Q: The target is a plasmid stabilization protein from Alphaproteobacteria: MTLVTWTETAIDDLQAHAAYIAQFNPYAASRIVRHLFTAGNSLATFPKSGKARSDGTRELAVVHPYILVYDIVEDEVRILRVWHGAQDRG

The starting nanobody, numbered sequentially along its chain, is: QWQLVESGGGLVQAGGSLRLSCTASGFTSRIIQTGWYRQTAGNEREWVAFIFSNGNTYYADSVKGRFTISRDNAKNTVYLQMNSLKPEDTAVYYCAALVLRRQFSEHWGQGTPVTVSS

Modelled complex:
Amino acid sequence: MTLVTWTETAIDDLQAHAAYIAQFNPYAASRIVRHLFTAGNSLATFPKSGKARSDGTRELAVVHPYILVYDIVEDEVRILRVWHGAQDRG
Amino acid sequence: QWQLVESGGGLVQAGGSLRLSCTASGFTSRIIQTGWYRQTAGNEREWVAFIFSNGNTYYADSVKGRFTISRDNAKNTVYLQMNSLKPEDTAVYYCAALVLRRQFSEHWGQGTPVTVSS
């Protein structure tokens, strides 16, 4: 199995999204945290399941509207960011 | 060995207070979120409160204003201060932690029973 790791930036992104949701629905915020981590773990088995990007990263959009941005280096999937799909991704 | 241990449960009269503790031992890694859940016989576990590593706290509507979650990092302990207890708060209380070491994992305590009598 491929190792999946989360960068500090990705964890900060996830916590910021959870904090925003929690203003409206704290239980939903907790559920989204668990779902995003579970989705990230799935990349240990299916590292290429996300859509390839032109910059060499990949994006996994299984927890709408959130997107995991990751790359694959050697035997490691590195989750780099957690984007909200309705926001400008630059 | 990874271990979460709840304590502080017991029998209390309605209107009373209890403080539950959830102590993490064997963890040398980052705890992202700690939460309290409760369960009565024959029902699904119900979320009660969360505290995130950044200090933000969140509560189920049924406990807002009565329960407070807090963390003491020096003791690796998360507390649930339960005030103005009602008979409907009777349940087994569980803590759970979302932990990042090399990979993300979820850990659960064994549960501490709380009984609130009228």

A: The structures discussed here are computed, so every effect on binding is a prediction rather than a measurement.

Q: What does F52W do in the binder's CDR2?

A: It is predicted to be helpful, and this variant becomes the current lead. Phenylalanine rests against target A18 and V33. Tryptophan keeps both and also reaches target A29 and S30, while binder F50 picks up target P26. The larger ring probably covers more of a helical surface where small side chains leave room.

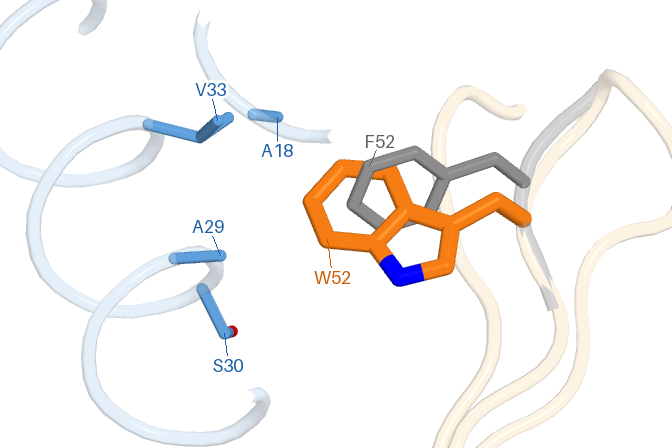
F52W is shown with the old side chain in gray, the new one in orange, and target A18, A29, S30 and V33 in blue. The close-ups each come from a single predicted structure, whose polar contacts are dashed; a bond that most other predictions lack is treated as absent in the text.

Q: What about Y58L, also in CDR2?

A: The modelled interaction gets much weaker, so Y58 stays. Its ring lies against target A22 and P26, and with leucine the binder cannot be placed reliably. A branched side chain may be a poor substitute for a flat ring beside proline.

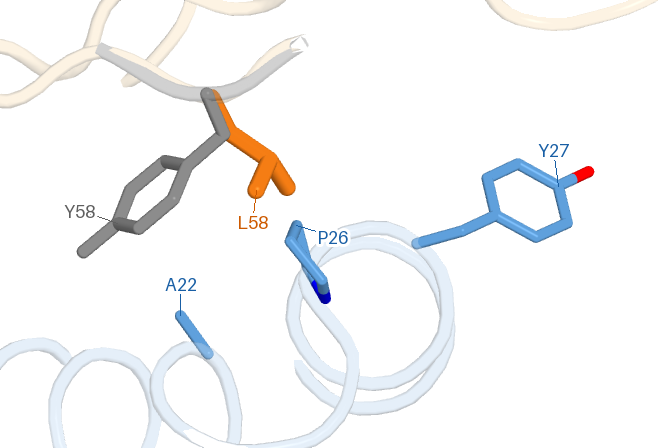
The Y58L variant is laid onto the earlier design's pose, beside target A22, P26 and Y27.

Q: And S53Y, next to the tryptophan?

A: That variant is expected to be a weaker binder and is set aside. Serine hydrogen bonds to target Q15. Tyrosine instead touches target I11 and hydrogen bonds to target D12. Meanwhile binder W52 gains target Q15 but loses A29 and S30, which suggests that a bulky neighbor shifts the tryptophan out of place.

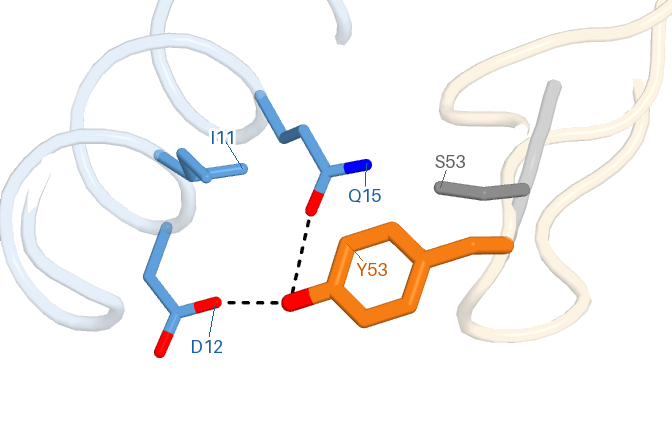
S53Y is shown with target I11, D12 and Q15.

Q: How does W52Q fare together with L100M in CDR3?

A: The pair is predicted to be very harmful, and neither swap is kept. In the current lead, W52 covers target A18, A29, S30 and V33, while L100 meets target W6, I11 and F37. No dependable complex emerges for the variant. Putting polar glutamine on a largely nonpolar patch is a plausible cost, but methionine's effect cannot be separated from it.

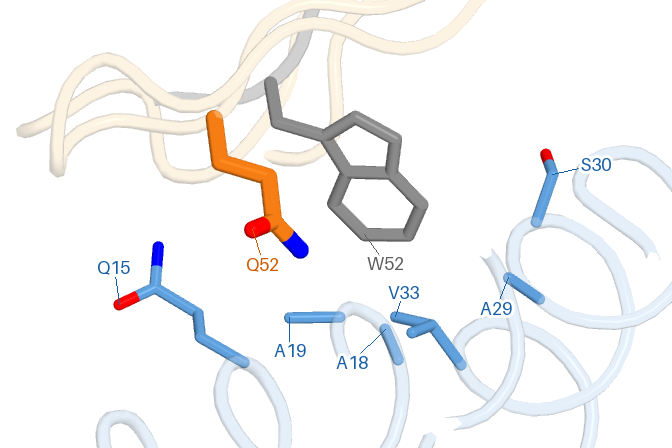
W52Q is shown among target Q15, A18, A19, A29, S30 and V33.

Q: What happens with E106H in CDR3?

A: Predicted binding becomes far weaker, so E106 remains. The glutamate forms a salt bridge with target R34, and the histidine variant has no convincing bound arrangement. Histidine is mostly neutral, so the likely problem is the loss of a negative partner for that arginine.

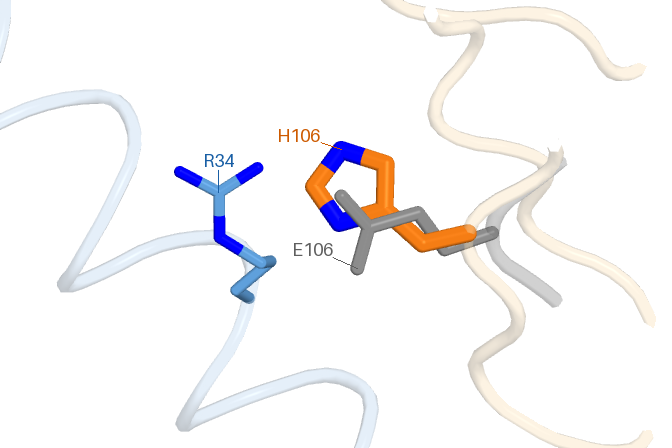
The E106H variant is overlaid on the earlier design's pose, next to target R34.

Q: And R30F, in the binder's CDR1?

A: A much weaker binder is expected, and the swap is dropped. Binder R30 makes a salt bridge with target E8 and leans on target I11. With phenylalanine, the binder's placement is uncertain. A ring could in principle sit against isoleucine, but it offers glutamate no opposite charge, which may explain the loss.

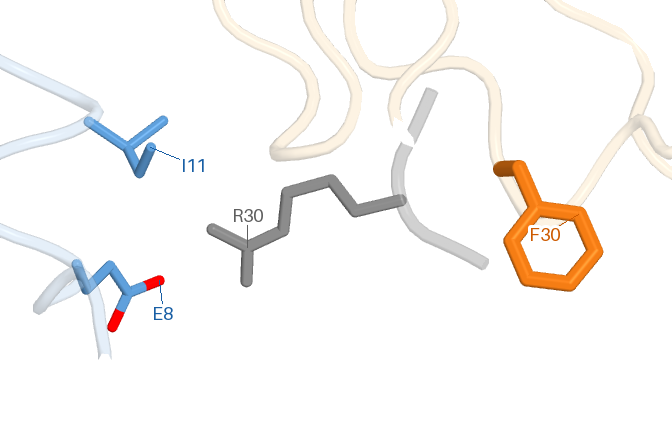
R30F is shown with target E8 and I11.

Q: What does L100T do?

A: The modelled interaction gets weaker, so the current lead keeps L100. Leucine spans target W6, I11 and F37, whereas threonine reaches only F37. Elsewhere, binder I32 gains target I11 and binder N54 hydrogen bonds to target Q15, but binder F50 and W52 lose target P26 and A29, respectively. Threonine seems too short and polar for this hydrophobic patch.

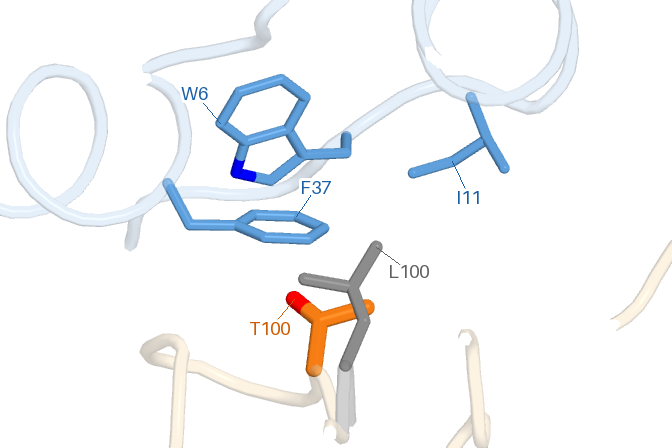
L100T is shown with target W6, I11 and F37.

Q: Suppose Q33E in CDR1 is combined with W52F?

A: Together they are predicted to be harmful, and the current lead stands. Binder E33 keeps glutamine's hydrogen bond to target S30 and adds a salt bridge with target R34. However, going back to phenylalanine gives up the ring's contact with target A29 and S30, and binder F50 loses target Y27. Given the earlier result for F52W alone, the smaller ring is the likelier cause.

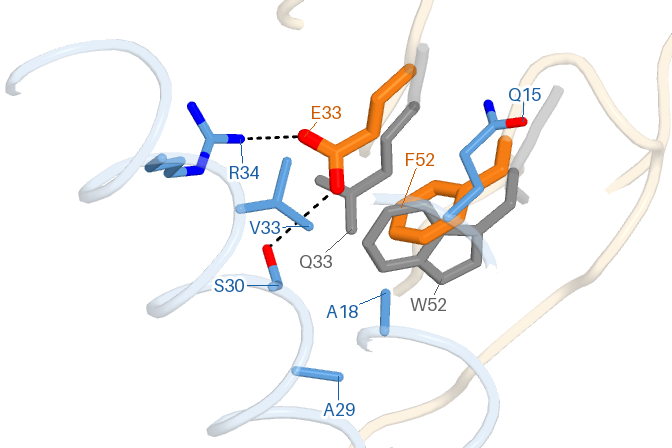
W52F and Q33E are shown with target Q15, A18, A29, S30, V33 and R34.

Q: How about F50L in CDR2 with F104M in CDR3?

A: This variant is expected to bind far more weakly, so both phenylalanines stay. Binder F50 sits against target P26, Y27 and S30. Binder F104 lies against target R34 and F37, and its backbone hydrogen bonds to target N41. The variant gives no trustworthy pose to compare. Lost aromatic packing may be responsible, at either position or both.

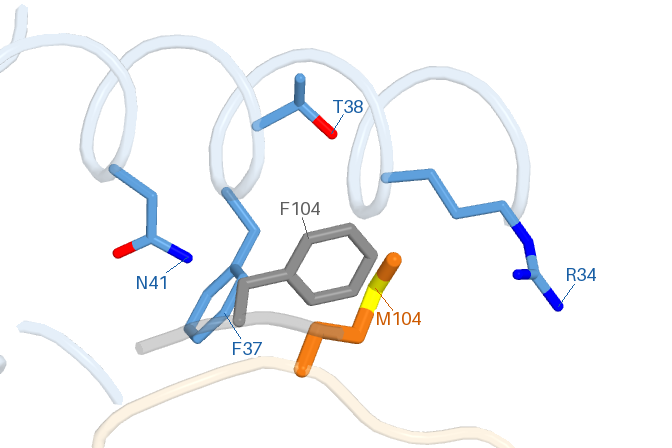
F104M is shown with target R34, F37, T38 and N41.

Q: What about Q33E paired with R102G in CDR3?

A: The modelled interaction gets stronger, and both swaps enter the current lead. Binder E33 again keeps the hydrogen bond to target S30 and adds the salt bridge with R34. Binder R102 rests on target L3, while glycine only grazes target V4, T5 and W6. Binder W52 trades target S30 and V33 for A19 and A22, and binder F50 loses target Y27. The charge pairing or a more flexible loop could help, but neither swap is tested alone.

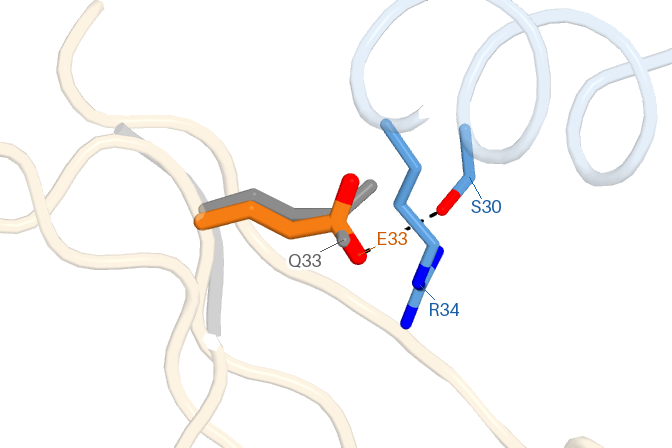
Q33E is shown with target S30 and R34.

Q: What does Q103L do, beside that glycine?

A: It is predicted to be helpful and is carried into the current lead. Glutamine only brushes target V4, N41 and A44, whereas leucine settles against V4 and N41. A nonpolar side chain probably suits the valine better, turning a glancing contact into real packing.

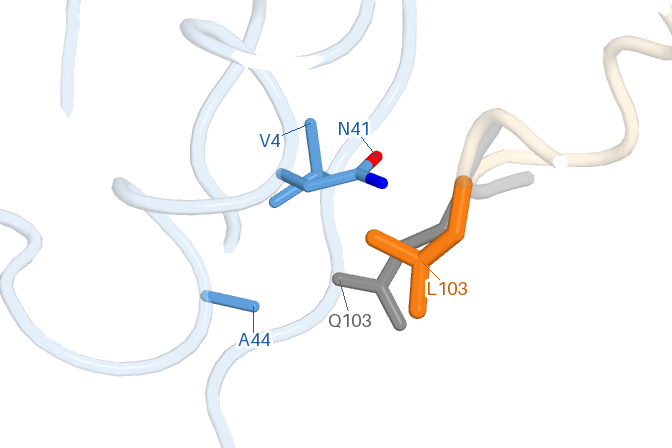
Q103L is shown with target V4, N41 and A44.

Q: And R30Y together with L103P?

A: The result is expected to be a much weaker binder, so neither is adopted. Tyrosine loses arginine's hold on target E8 and I11 and finds no lasting partner. Proline leaves target V4 and scarcely reaches N41, and binder W52 loses target A22. Both swaps remove contacts, so both may contribute, and the result agrees with R30F in suggesting that a ring cannot replace this arginine.

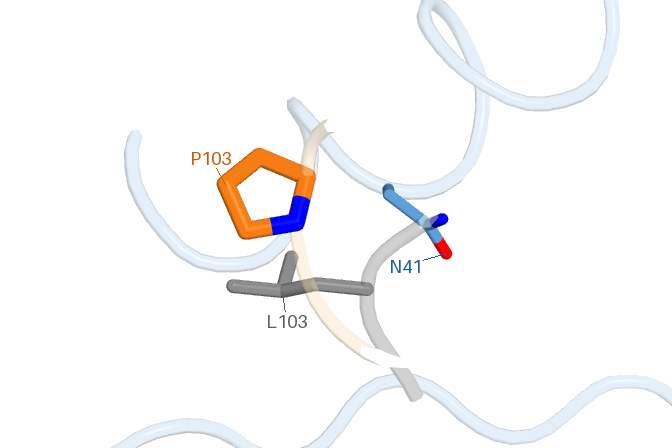
L103P is shown near target N41, with the old binder laid onto the new pose.

Q: What happens with S29G in CDR1?

A: It is predicted to be harmless, with about the same binding, and the current lead keeps S29. Neither serine nor glycine touches the target consistently, so there seems to be little at the interface to gain or lose.

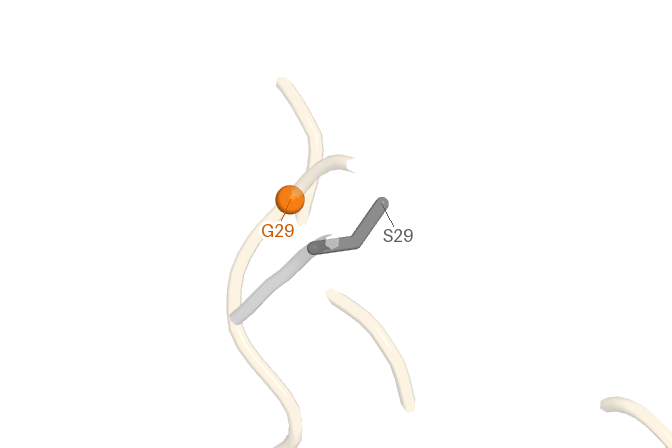
S29G is shown with no target residue close enough to be drawn.

Q: How do E33R and S53R fare together?

A: The modelled interaction gets far weaker, and both are discarded. In the current lead, E33 hydrogen bonds to target S30, and binder S53 to target Q15. The variant finds no reliable position on the target. Arginine at 33 might repel target R34, and arginine at 53 might crowd its surroundings, as tyrosine seems to, but their shares are unknown.

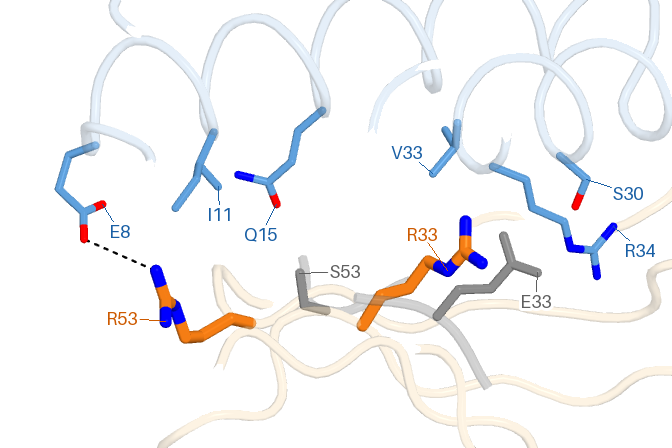
S53R and E33R are shown with target E8, I11, Q15, S30, V33 and R34.

Q: What about I32L in CDR1 with L98R in CDR3?

A: This pair is predicted to be harmful, leaving the current lead unchanged. Binder position 32 touches target F37 with either side chain. Binder L98 lies along target R34. Arginine keeps that contact and hydrogen bonds to the side chain and backbone of target S30, but brings its positive charge close to R34. Binder Y37 also loses its hydrogen bond to R34, and binder W52 loses target A22. Repulsion is a reasonable explanation, though I32L may contribute.

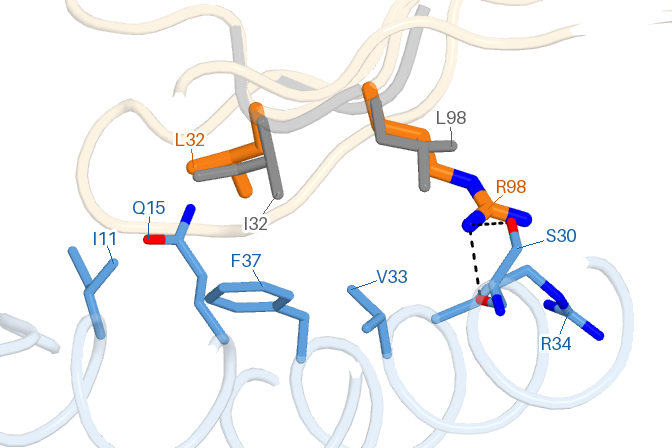
L98R and I32L are shown with target I11, Q15, S30, V33, R34 and F37.

Q: What does F104L do by itself?

A: Binding is expected to be much weaker, so F104 stays. Leucine still touches target F37, but loses the packing against target R34 and the backbone hydrogen bond to target N41. Binder W52 loses target A22 as well. The ring probably spans R34 and F37 while positioning the loop's backbone, which hydrophobicity alone does not ensure.

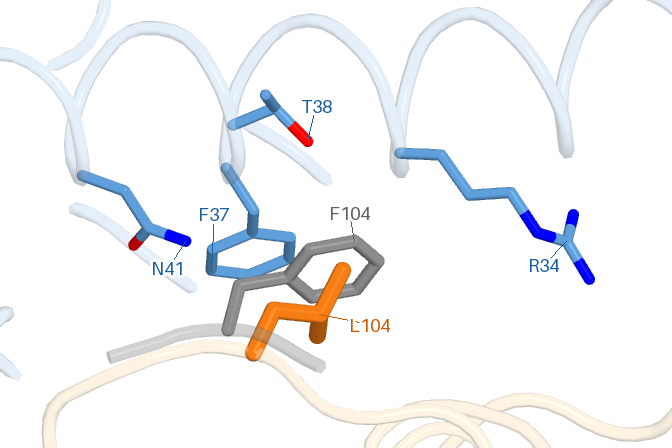
F104L is shown with target R34, F37, T38 and N41.

Q: Which design is best overall?

A: The one carrying Q33E, F52W, R102G and Q103L. It is predicted to be a far stronger binder than the starting design, and its interface is modelled with confidence. Its sequence is: QWQLVESGGGLVQAGGSLRLSCTASGFTSRIIETGWYRQTAGNEREWVAFIWSNGNTYYADSVKGRFTISRDNAKNTVYLQMNSLKPEDTAVYYCAALVLRGLFSEHWGQGTPVTVSS

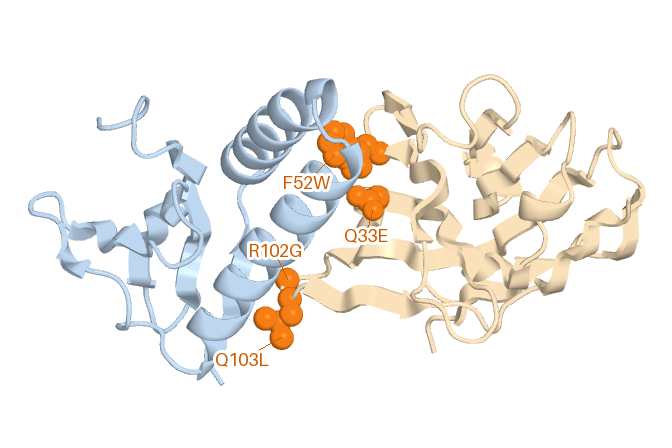
The whole final complex is shown with the target in pale blue, the binder in pale orange, and side chains that differ from the start as orange spheres.

Q: What does this target want from a binder?

A: The predictions favor broad aromatic side chains against its helices. Binder W52 covers target A18, A19, A22 and A29, binder Y58 lies on target A22 and P26, and binder F104 spans target R34 and F37. Leucine suits binder position 100, against target W6, I11 and F37, and position 103, against target V4 and N41. Binder I32, W47 and F50 add packing, though no variant isolates their value.

They also favor matched charges, with binder R30 facing target E8 and binder E106 facing target R34, which binder Y37 and L98 also contact. A small polar residue suits binder position 53, opposite target Q15. Binder E33 and G102 are supported only as a pair, and in the final model E33 keeps its hydrogen bond to target S30 without the salt bridge.

The predictions argue against shrinking the rings at binder positions 52, 58 and 104, putting a short polar residue at 100, adding bulk at 53, or removing the charges at 30 and 106. Less certainly, since the evidence comes from paired swaps, they also disfavor positive charge near target R34.